The target is the bacterial ribonuclease VapC.

Target sequence: MIAVDTNVLVRYLTNDDVEQARKAMTVLAGPDVILLPHTVLLELEWVLRAAYDLPPETIHRSLLQVLGLANVQIEKADDVAKALSWYESGMDFADALHLALATGVDRLLTFDQRFVKAAKAQGLPVQHIPIPSD

Starting binder sequence: GSSEEAAMFFGIKKDKLKLKEEIKSEDIDEETRKKLQEKYDKVQEIFIGFNPLGDEDIEDLYKKIMKIVKKN

The two are predicted to dock like this:
């Protein structure tokens, strides 16, 4: 069992460095089981959005392709799939992943009204903390 | 819609993992094991070569893979 960092996945997905992309493809198609940490999945979305200016639908397909690799394993895969569904519906990916992985909680508290609104649209237990008056 | 793409990707992964499990089975002969391995390798080659950043149709990827997975 091995792990890869975010940059290996970026090279595979973008092919913006042909030599490194080839090496990444060789590892990803290889015989080793690859453990994908949730933090790497989260960073991958951010890199594709912030550094490559990719739209959410393209990023969503890219995340699905990485998770679709036969030797890639992620903990709580069913919960990650929920996060991907909420992301596809327009939720911020960090919000979606944090909420999906917060299993067994009664509710998630936030100051972010956009998060509350997006979660409410899905019937999910996210509540705003009141912002104090100054 | 958009949930259809996720179903195609995870369906492909499920089928690939079933092939890997069948290849390791002691219930099959070596000729069958070799055929399953060739099928798995072909599906892997097609899948890893898909460009998610391009205009490639994911439905065409799915159809190509399903032809191979379901071929006897």
């Amino acid at each position: 069992m091995i792990a890869v960092d975010t940059n290996v996945l970026v090279r595979y997905l973008t092919n913006d460095d042909v030599e490194q992309a080839r090496k990444a493809m060789t590892v990803l198609a290889g015989p080793d089981v690859i453990l994908l940490p949730h933090t790497v999945l989260l960073e991958l979305e951010w890199v594709l959005r912030a550094a490559y200016d990719l739209p959410p639908e393209t990023i969503h397909r890219s995340l699905l392709q990485v998770l679709g690799l036969a030797n890639v394993q992620i903990e709580k895969a069913d919960d990650v799939a929920k996060a991907l569904s909420w992301y596809e519906s327009g939720m911020d990916f960090a919000d979606a992943l944090h909420l999906a992985l917060a299993t067994g909680v009664d509710r998630l508290l936030t100051f972010d009204q956009r998060f509350v609104k997006a979660a409410k649209a899905q019937g999910l237990p996210v509540q705003h903390i009141p912002i104090p008056s100054d | 819609g958009s949930s259809e793409e996720a179903a195609m990707f995870f369906g492909i992964k499920k089928d690939k993992l079933k092939l890997k499990e069948e290849i390791k089975s002691e219930d099959i002969d070596e000729e069958t094991r070799k055929k399953l391995q060739e099928k798995y390798d072909k599906v892997q080659e097609i899948f890893i070569g898909f460009n998610p950043l391009g205009d490639e149709d994911i439905e065409d990827l799915y159809k190509k893979i399903m032809k191979i997975v379901k071929k006897n």

Every structure and outcome described here is a computed prediction, and none has been measured in the laboratory.

Q: What does S2G+S3A do to the starting binder?

A: The pair is predicted to be tolerated, and the starting design remains the incumbent, the best so far. At the beginning of helix 1, both serines hydrogen-bond to target E88. G2 still does so through its backbone, while A3 has no stable contact, so the serine side chains appear dispensable.

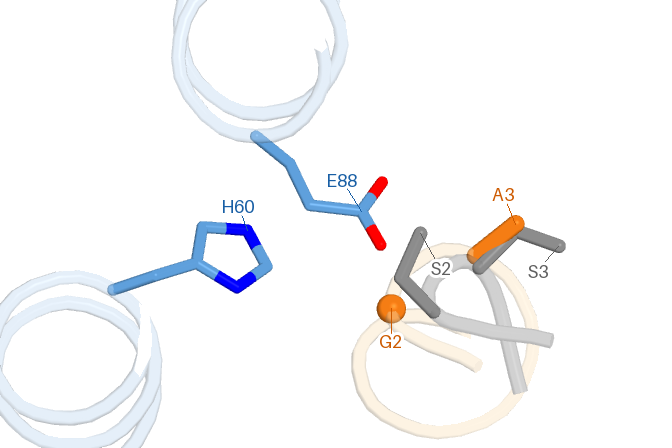
S2G+S3A beside target H60 and E88, with old side chains in gray, new ones in orange and target residues in blue. Each close-up shows one of several predicted models, with close polar atoms joined by dashes; the text counts only contacts that most of the models share.

Q: How does Q44M fare in helix 2?

A: This mutant is a poorer predicted binder. Q44 only grazes target A70, yet with methionine the binder cannot be placed reliably on the target. So faint an original contact does not explain the loss.

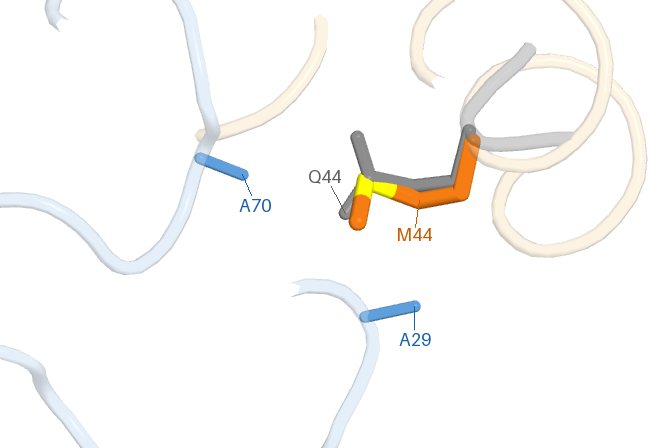
Q44M with target A29 and A70.

Q: What happens with E5H+A6L in helix 1?

A: The pair is predicted to be damaging. Binder E5 rests against target R61 and A6 against target L64, whereas the mutant's placement is uncertain. Losing a negative charge beside arginine could hurt, as could forcing leucine into an alanine's space, but the two effects cannot be separated.

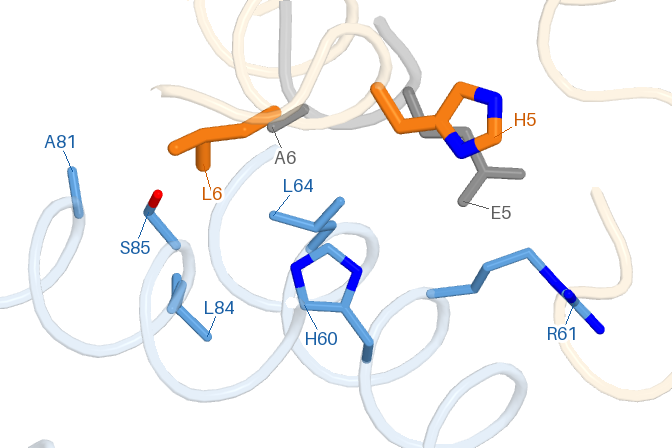
E5H+A6L among target H60, R61, L64, A81, L84 and S85.

Q: What about G54Q, in the loop after helix 2?

A: Predicted binding is about the same, and the incumbent stays. G54 brushes target R61, while glutamine finds no lasting partner. Binder P52 also loses its backbone hydrogen bond to R61, at no evident net cost.

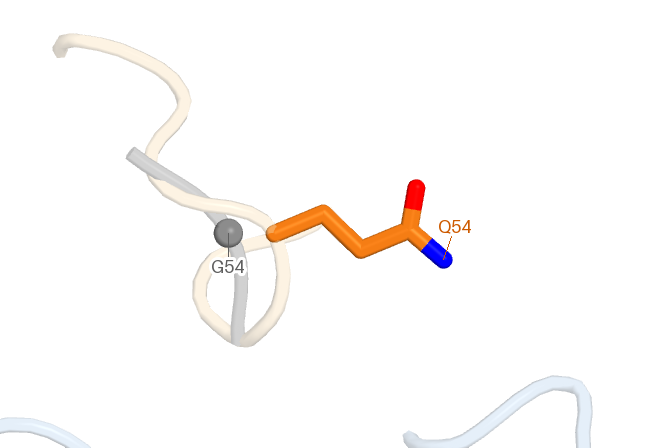
G54Q, with no target residue near enough to be drawn.

Q: How does S2G+E5L compare with the incumbent?

A: It is a better predicted binder, and both substitutions are carried forward. G2 holds target E88 through its backbone, and position 5 shifts from target R61 to L64. Binder F10 also gains contact with target L67, and binder L17 with target A70. Leucine plausibly extends the nonpolar cluster around L64, although it is not tested alone.

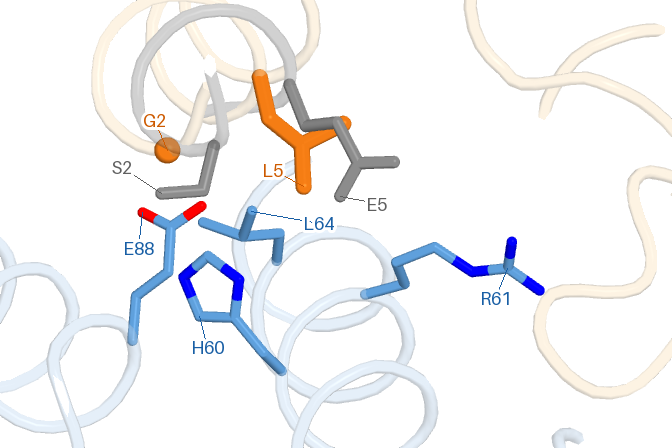
S2G+E5L with target H60, R61, L64 and E88.

Q: What is the effect of L53I in the binder's loop?

A: The substitution is predicted to be advantageous and joins the incumbent. Isoleucine meets the same target residues as leucine: L13, T14, L54 and T58. The contacts therefore do not explain the gain, though branching nearer the backbone may suit the shape of this patch or steady the loop.

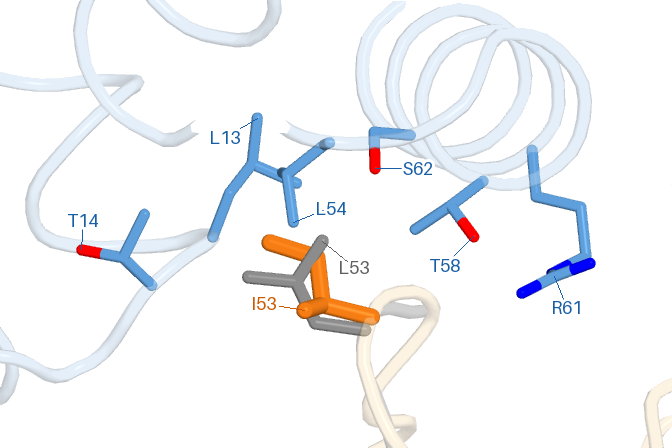
L53I among target L13, T14, L54, T58, R61 and S62.

Q: What follows from F9L in helix 1?

A: The result is a far poorer predicted binder. F9 spans target L64 and Q65, but leucine reaches only L64. Binder K13 also loses a hydrogen bond to the backbone of target L69. Nonpolar character alone seems insufficient here, and the broad ring may be needed to cover Q65 and keep the helix seated.

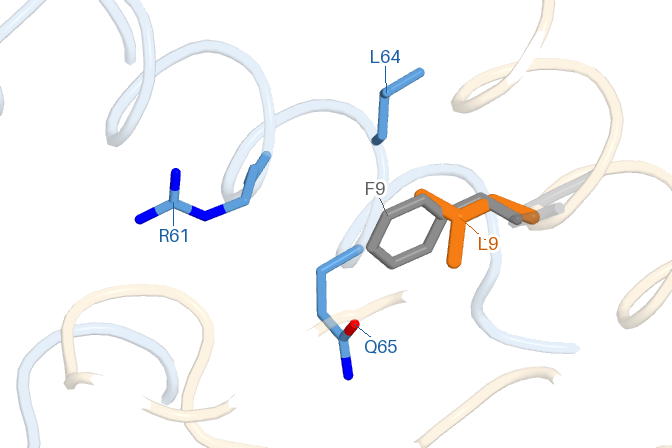
F9L with target R61, L64 and Q65.

Q: How does the binder respond to S3R+F10M?

A: Together they are predicted to be damaging. Position 3 only skims target E88 as either serine or arginine. F10 lies against target L64 and L67, while methionine keeps only L67, and binder K13 again loses its bond to target L69. Reduced cover of L64 is a plausible cause, but this mutant cannot apportion the blame.

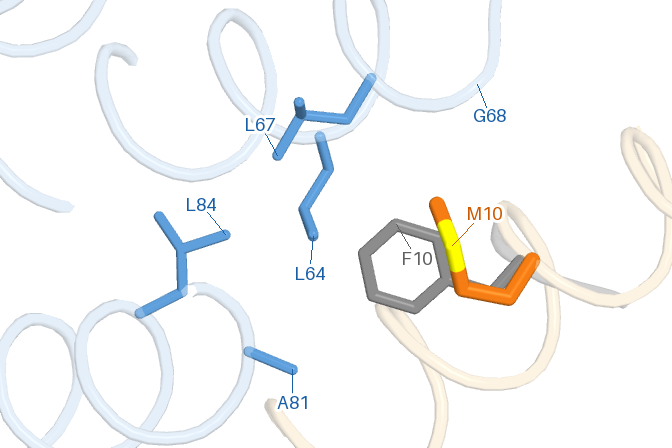
F10M with target L64, L67, G68, A81 and L84.

Q: What does G2H+I48G do?

A: It makes a much poorer predicted binder, with no dependable placement. In the incumbent, G2 bonds to target E88, and I48 in helix 2 nestles among target Y12, M25, L28, A29 and L69. Glycine would leave that nonpolar pocket empty and could loosen the helix. That is a likely explanation, though the histidine may contribute.

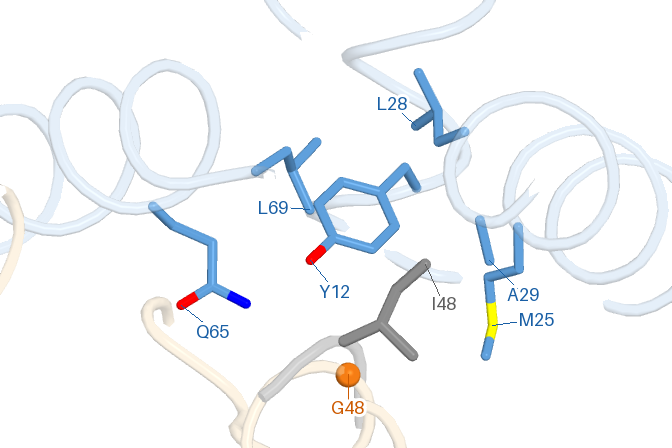
I48G among target Y12, M25, L28, A29, Q65 and L69.

Q: And F50Q, in the loop just beyond helix 2?

A: This substitution is predicted to be severely damaging. F50 lies against target Q65 and hydrogen-bonds to it through the backbone, while the mutant has no well-defined binding position. Glutamine could offer the same backbone bond, which suggests that the ring matters, either for packing or for shaping the loop.

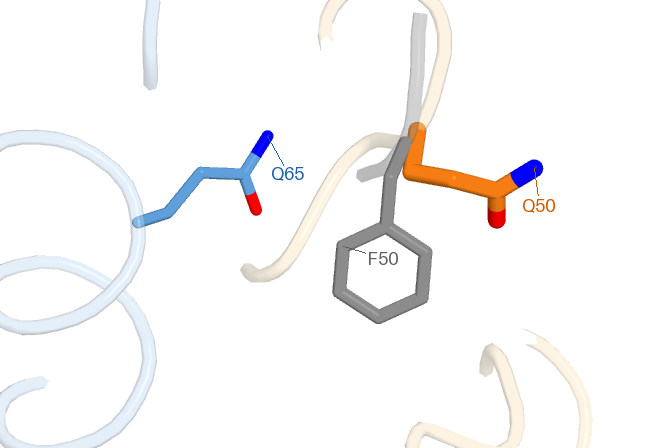
F50Q beside target Q65.

Q: What comes of I28T, in the loop between helices 1 and 2?

A: It is predicted to be tolerated but is not kept. Neither residue makes stable contact with the target, which fits the neutral outcome. Binder G2 loses its bond to target E88, hinting that this bond contributes little.

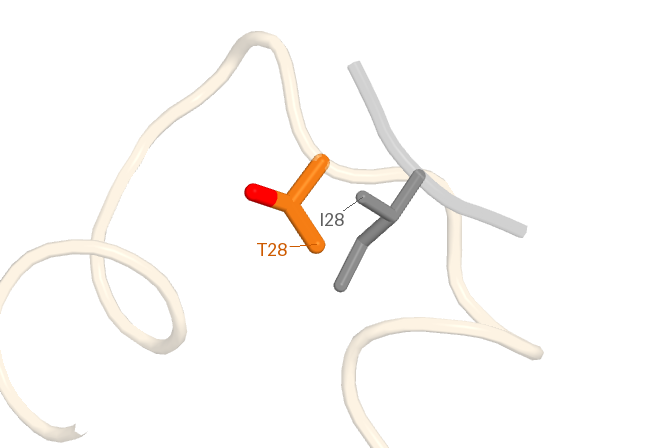
I28T, with no target residue close enough to appear.

Q: Where does L17F+I48V leave the design?

A: The mutant is a poorer predicted binder. F17 gives up leucine's faint touch on target A70. V48 keeps the backbone bond to target Y12 and the packing with Y12, M25 and A29, but no longer reaches L28 or L69. Binder K13 loses its L69 bond too. New contacts from binder L5 and I58 to target R61, and from binder P52 to target L13, do not compensate. An underfilled pocket may be responsible, though valine is not tested alone.

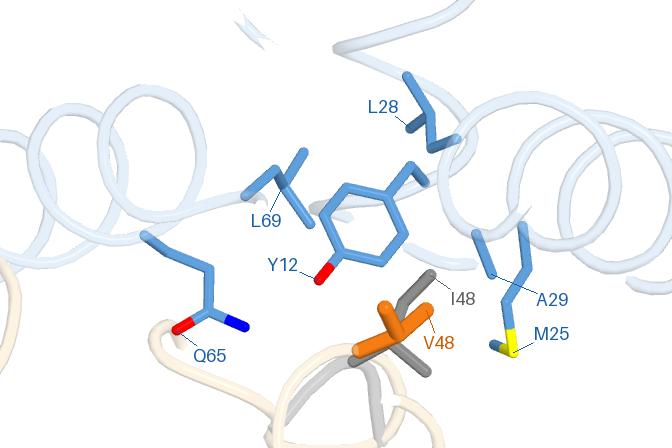
I48V among target Y12, M25, L28, A29, Q65 and L69.

Q: How does F10I+F50L turn out?

A: The pair is predicted to be highly damaging. F10 covers target L64 and L67, F50 covers target Q65, and without them the complex cannot be modelled with confidence. Both substitutions trade a flat ring for a smaller branched chain, and either or both could account for the loss.

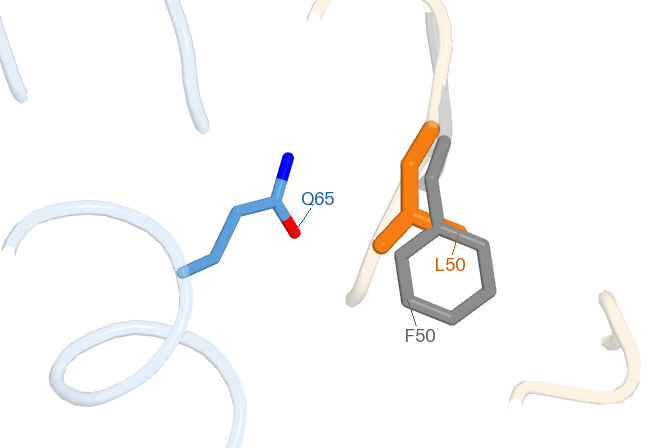
F50L beside target Q65.

Q: What is the outcome of K13H+L17R in helix 1?

A: A far poorer predicted binder results, and its position on the target is unresolved. Binder K13 hydrogen-bonds to the backbone of target L67, L69 and V72, whereas L17 just brushes target A70. Lysine's long reach and charged tip suit a cluster of backbone carbonyls, which histidine probably cannot serve as well. The arginine's share is unknown.

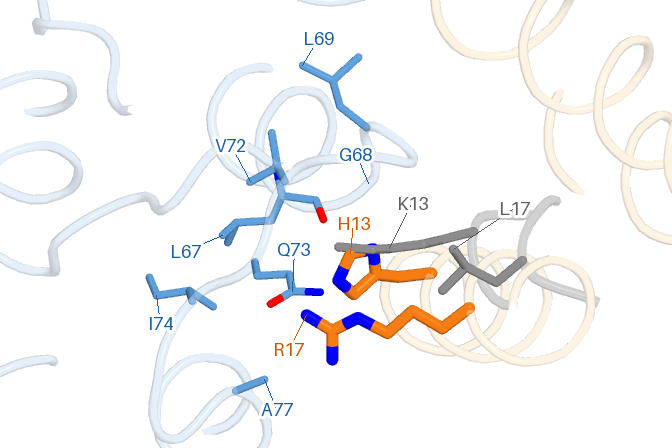
K13H+L17R with target L67, G68, L69, V72, Q73, I74 and A77.

Q: What happens with K16M, on the same helix?

A: This mutant is a better predicted binder and becomes the incumbent. Methionine gives up lysine's hydrogen bond to the backbone of target G68 but stays against target A70. Binder K13 gains packing with target L69, and binder Q44 with target A29. A nonpolar chain may sit more easily beside A70, since partly burying a charge can cost more than its hydrogen bond repays.

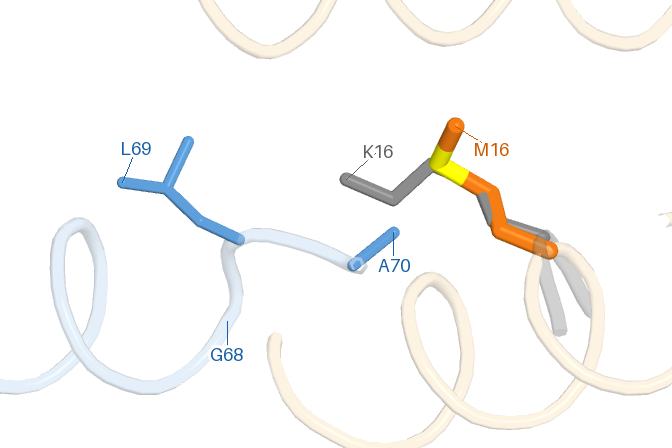
K16M with target G68, L69 and A70.

Q: What does F10M do on its own?

A: It is predicted to be damaging. As in S3R+F10M, methionine holds target L67 but lets go of L64. With no second substitution involved, the loss now traces to position 10, where the ring's ability to bridge both leucines appears to matter.

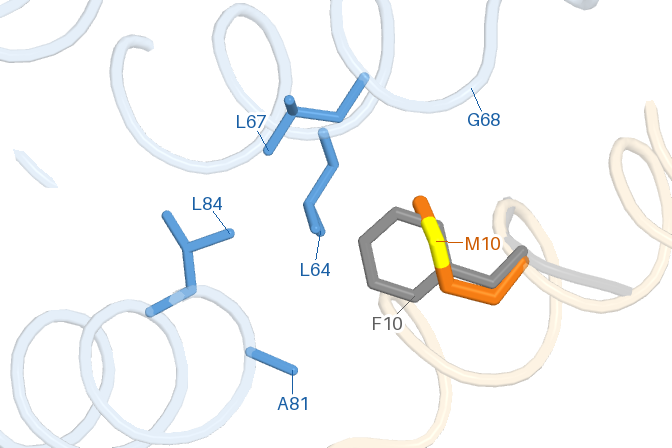
F10M with target L64, L67, G68, A81 and L84.

Q: How does L5F+N51T fare?

A: It is a much poorer predicted binder. Position 5 leaves target L64 for R61, and loop position 51 loses its light touch on target L13. Binder K13 also stops packing against target L69 and A70. The larger ring may displace helix 1, but an altered loop could also be at fault.

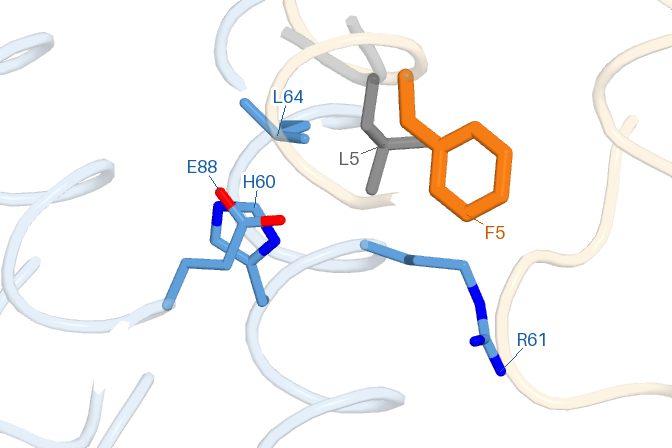
L5F with target H60, R61, L64 and E88.

Q: What about F47I in helix 2?

A: Isoleucine is predicted to be damaging here. The backbone bond to target Q65 survives, but the ring's packing across target Q65, G68 and L69 disappears. Binder K13 loses its bond to L69, and both K13 and M16 lose contact with target A70. Because G68 has no side chain, it probably leaves a shallow surface that a flat ring covers well.

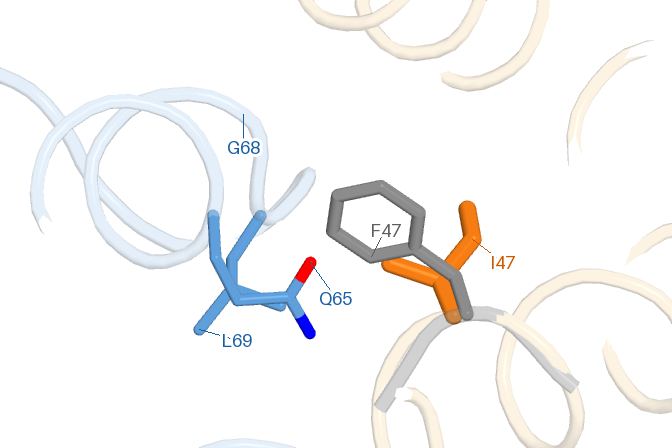
F47I with target Q65, G68 and L69.

Q: What is the effect of Q44M+F50H?

A: The pair is predicted to be advantageous and is carried forward. M44 meets target A29 and H50 meets target Q65, just as their predecessors do, while binder L17 settles against target A70. Unlike glutamine or leucine, histidine preserves an aromatic ring at position 50, which may be why it fits. Q44M alone is damaging in the starting design, where position 44 does not yet rest on A29, so the difference could reflect the changed background, F50H or both.

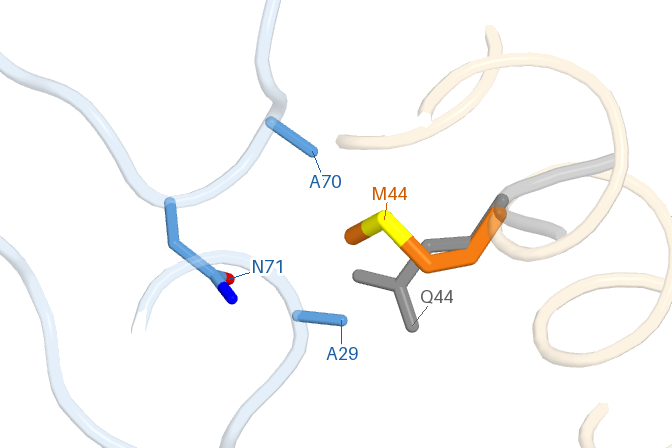
Q44M with target A29, A70 and N71.

This incumbent is the best design overall. It carries S2G+E5L+K16M+Q44M+F50H+L53I and is a far better predicted binder than the starting design, with a confidently modelled interface.

Final binder sequence: GGSELAAMFFGIKKDMLKLKEEIKSEDIDEETRKKLQEKYDKVMEIFIGHNPIGDEDIEDLYKKIMKIVKKN

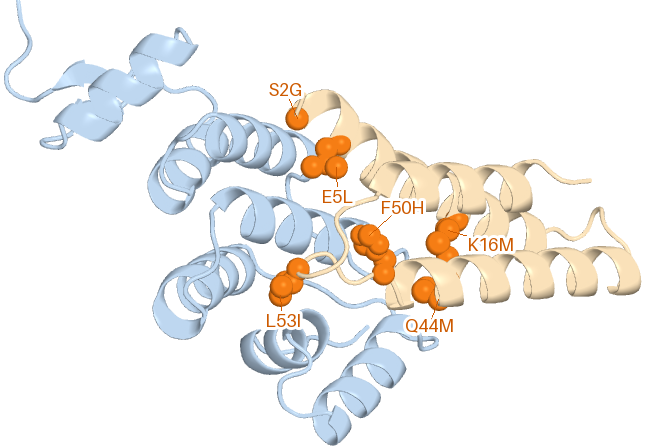
The final complex, with the target in pale blue, the binder in pale orange and the side chains that differ from the start as orange spheres.

Against this target, the predictions favor broad, mostly nonpolar cover of the stretch from L64 to A70. On binder helix 1, that means leucine at 5, alanine at 6, phenylalanine at 9 and 10, and methionine at 16. Among these sits K13, whose tip hydrogen-bonds to the target's backbone.

On helix 2, they favor F47 lying across target G68 and I48 filling the pocket between target Y12 and L69, with methionine at 44 supported only alongside H50. In the following loop, they favor an aromatic ring at 50 against target Q65 and isoleucine at 53 against target L13, T14, L54 and T58. Binder positions 2, 3, 28 and 54 each accept at least one substitution with little predicted effect.

The predictions argue against removing the ring at binder position 9, 10, 47 or 50. On the less direct evidence of paired substitutions, they also discourage shrinking I48, replacing K13, enlarging A6 or placing a ring at position 5.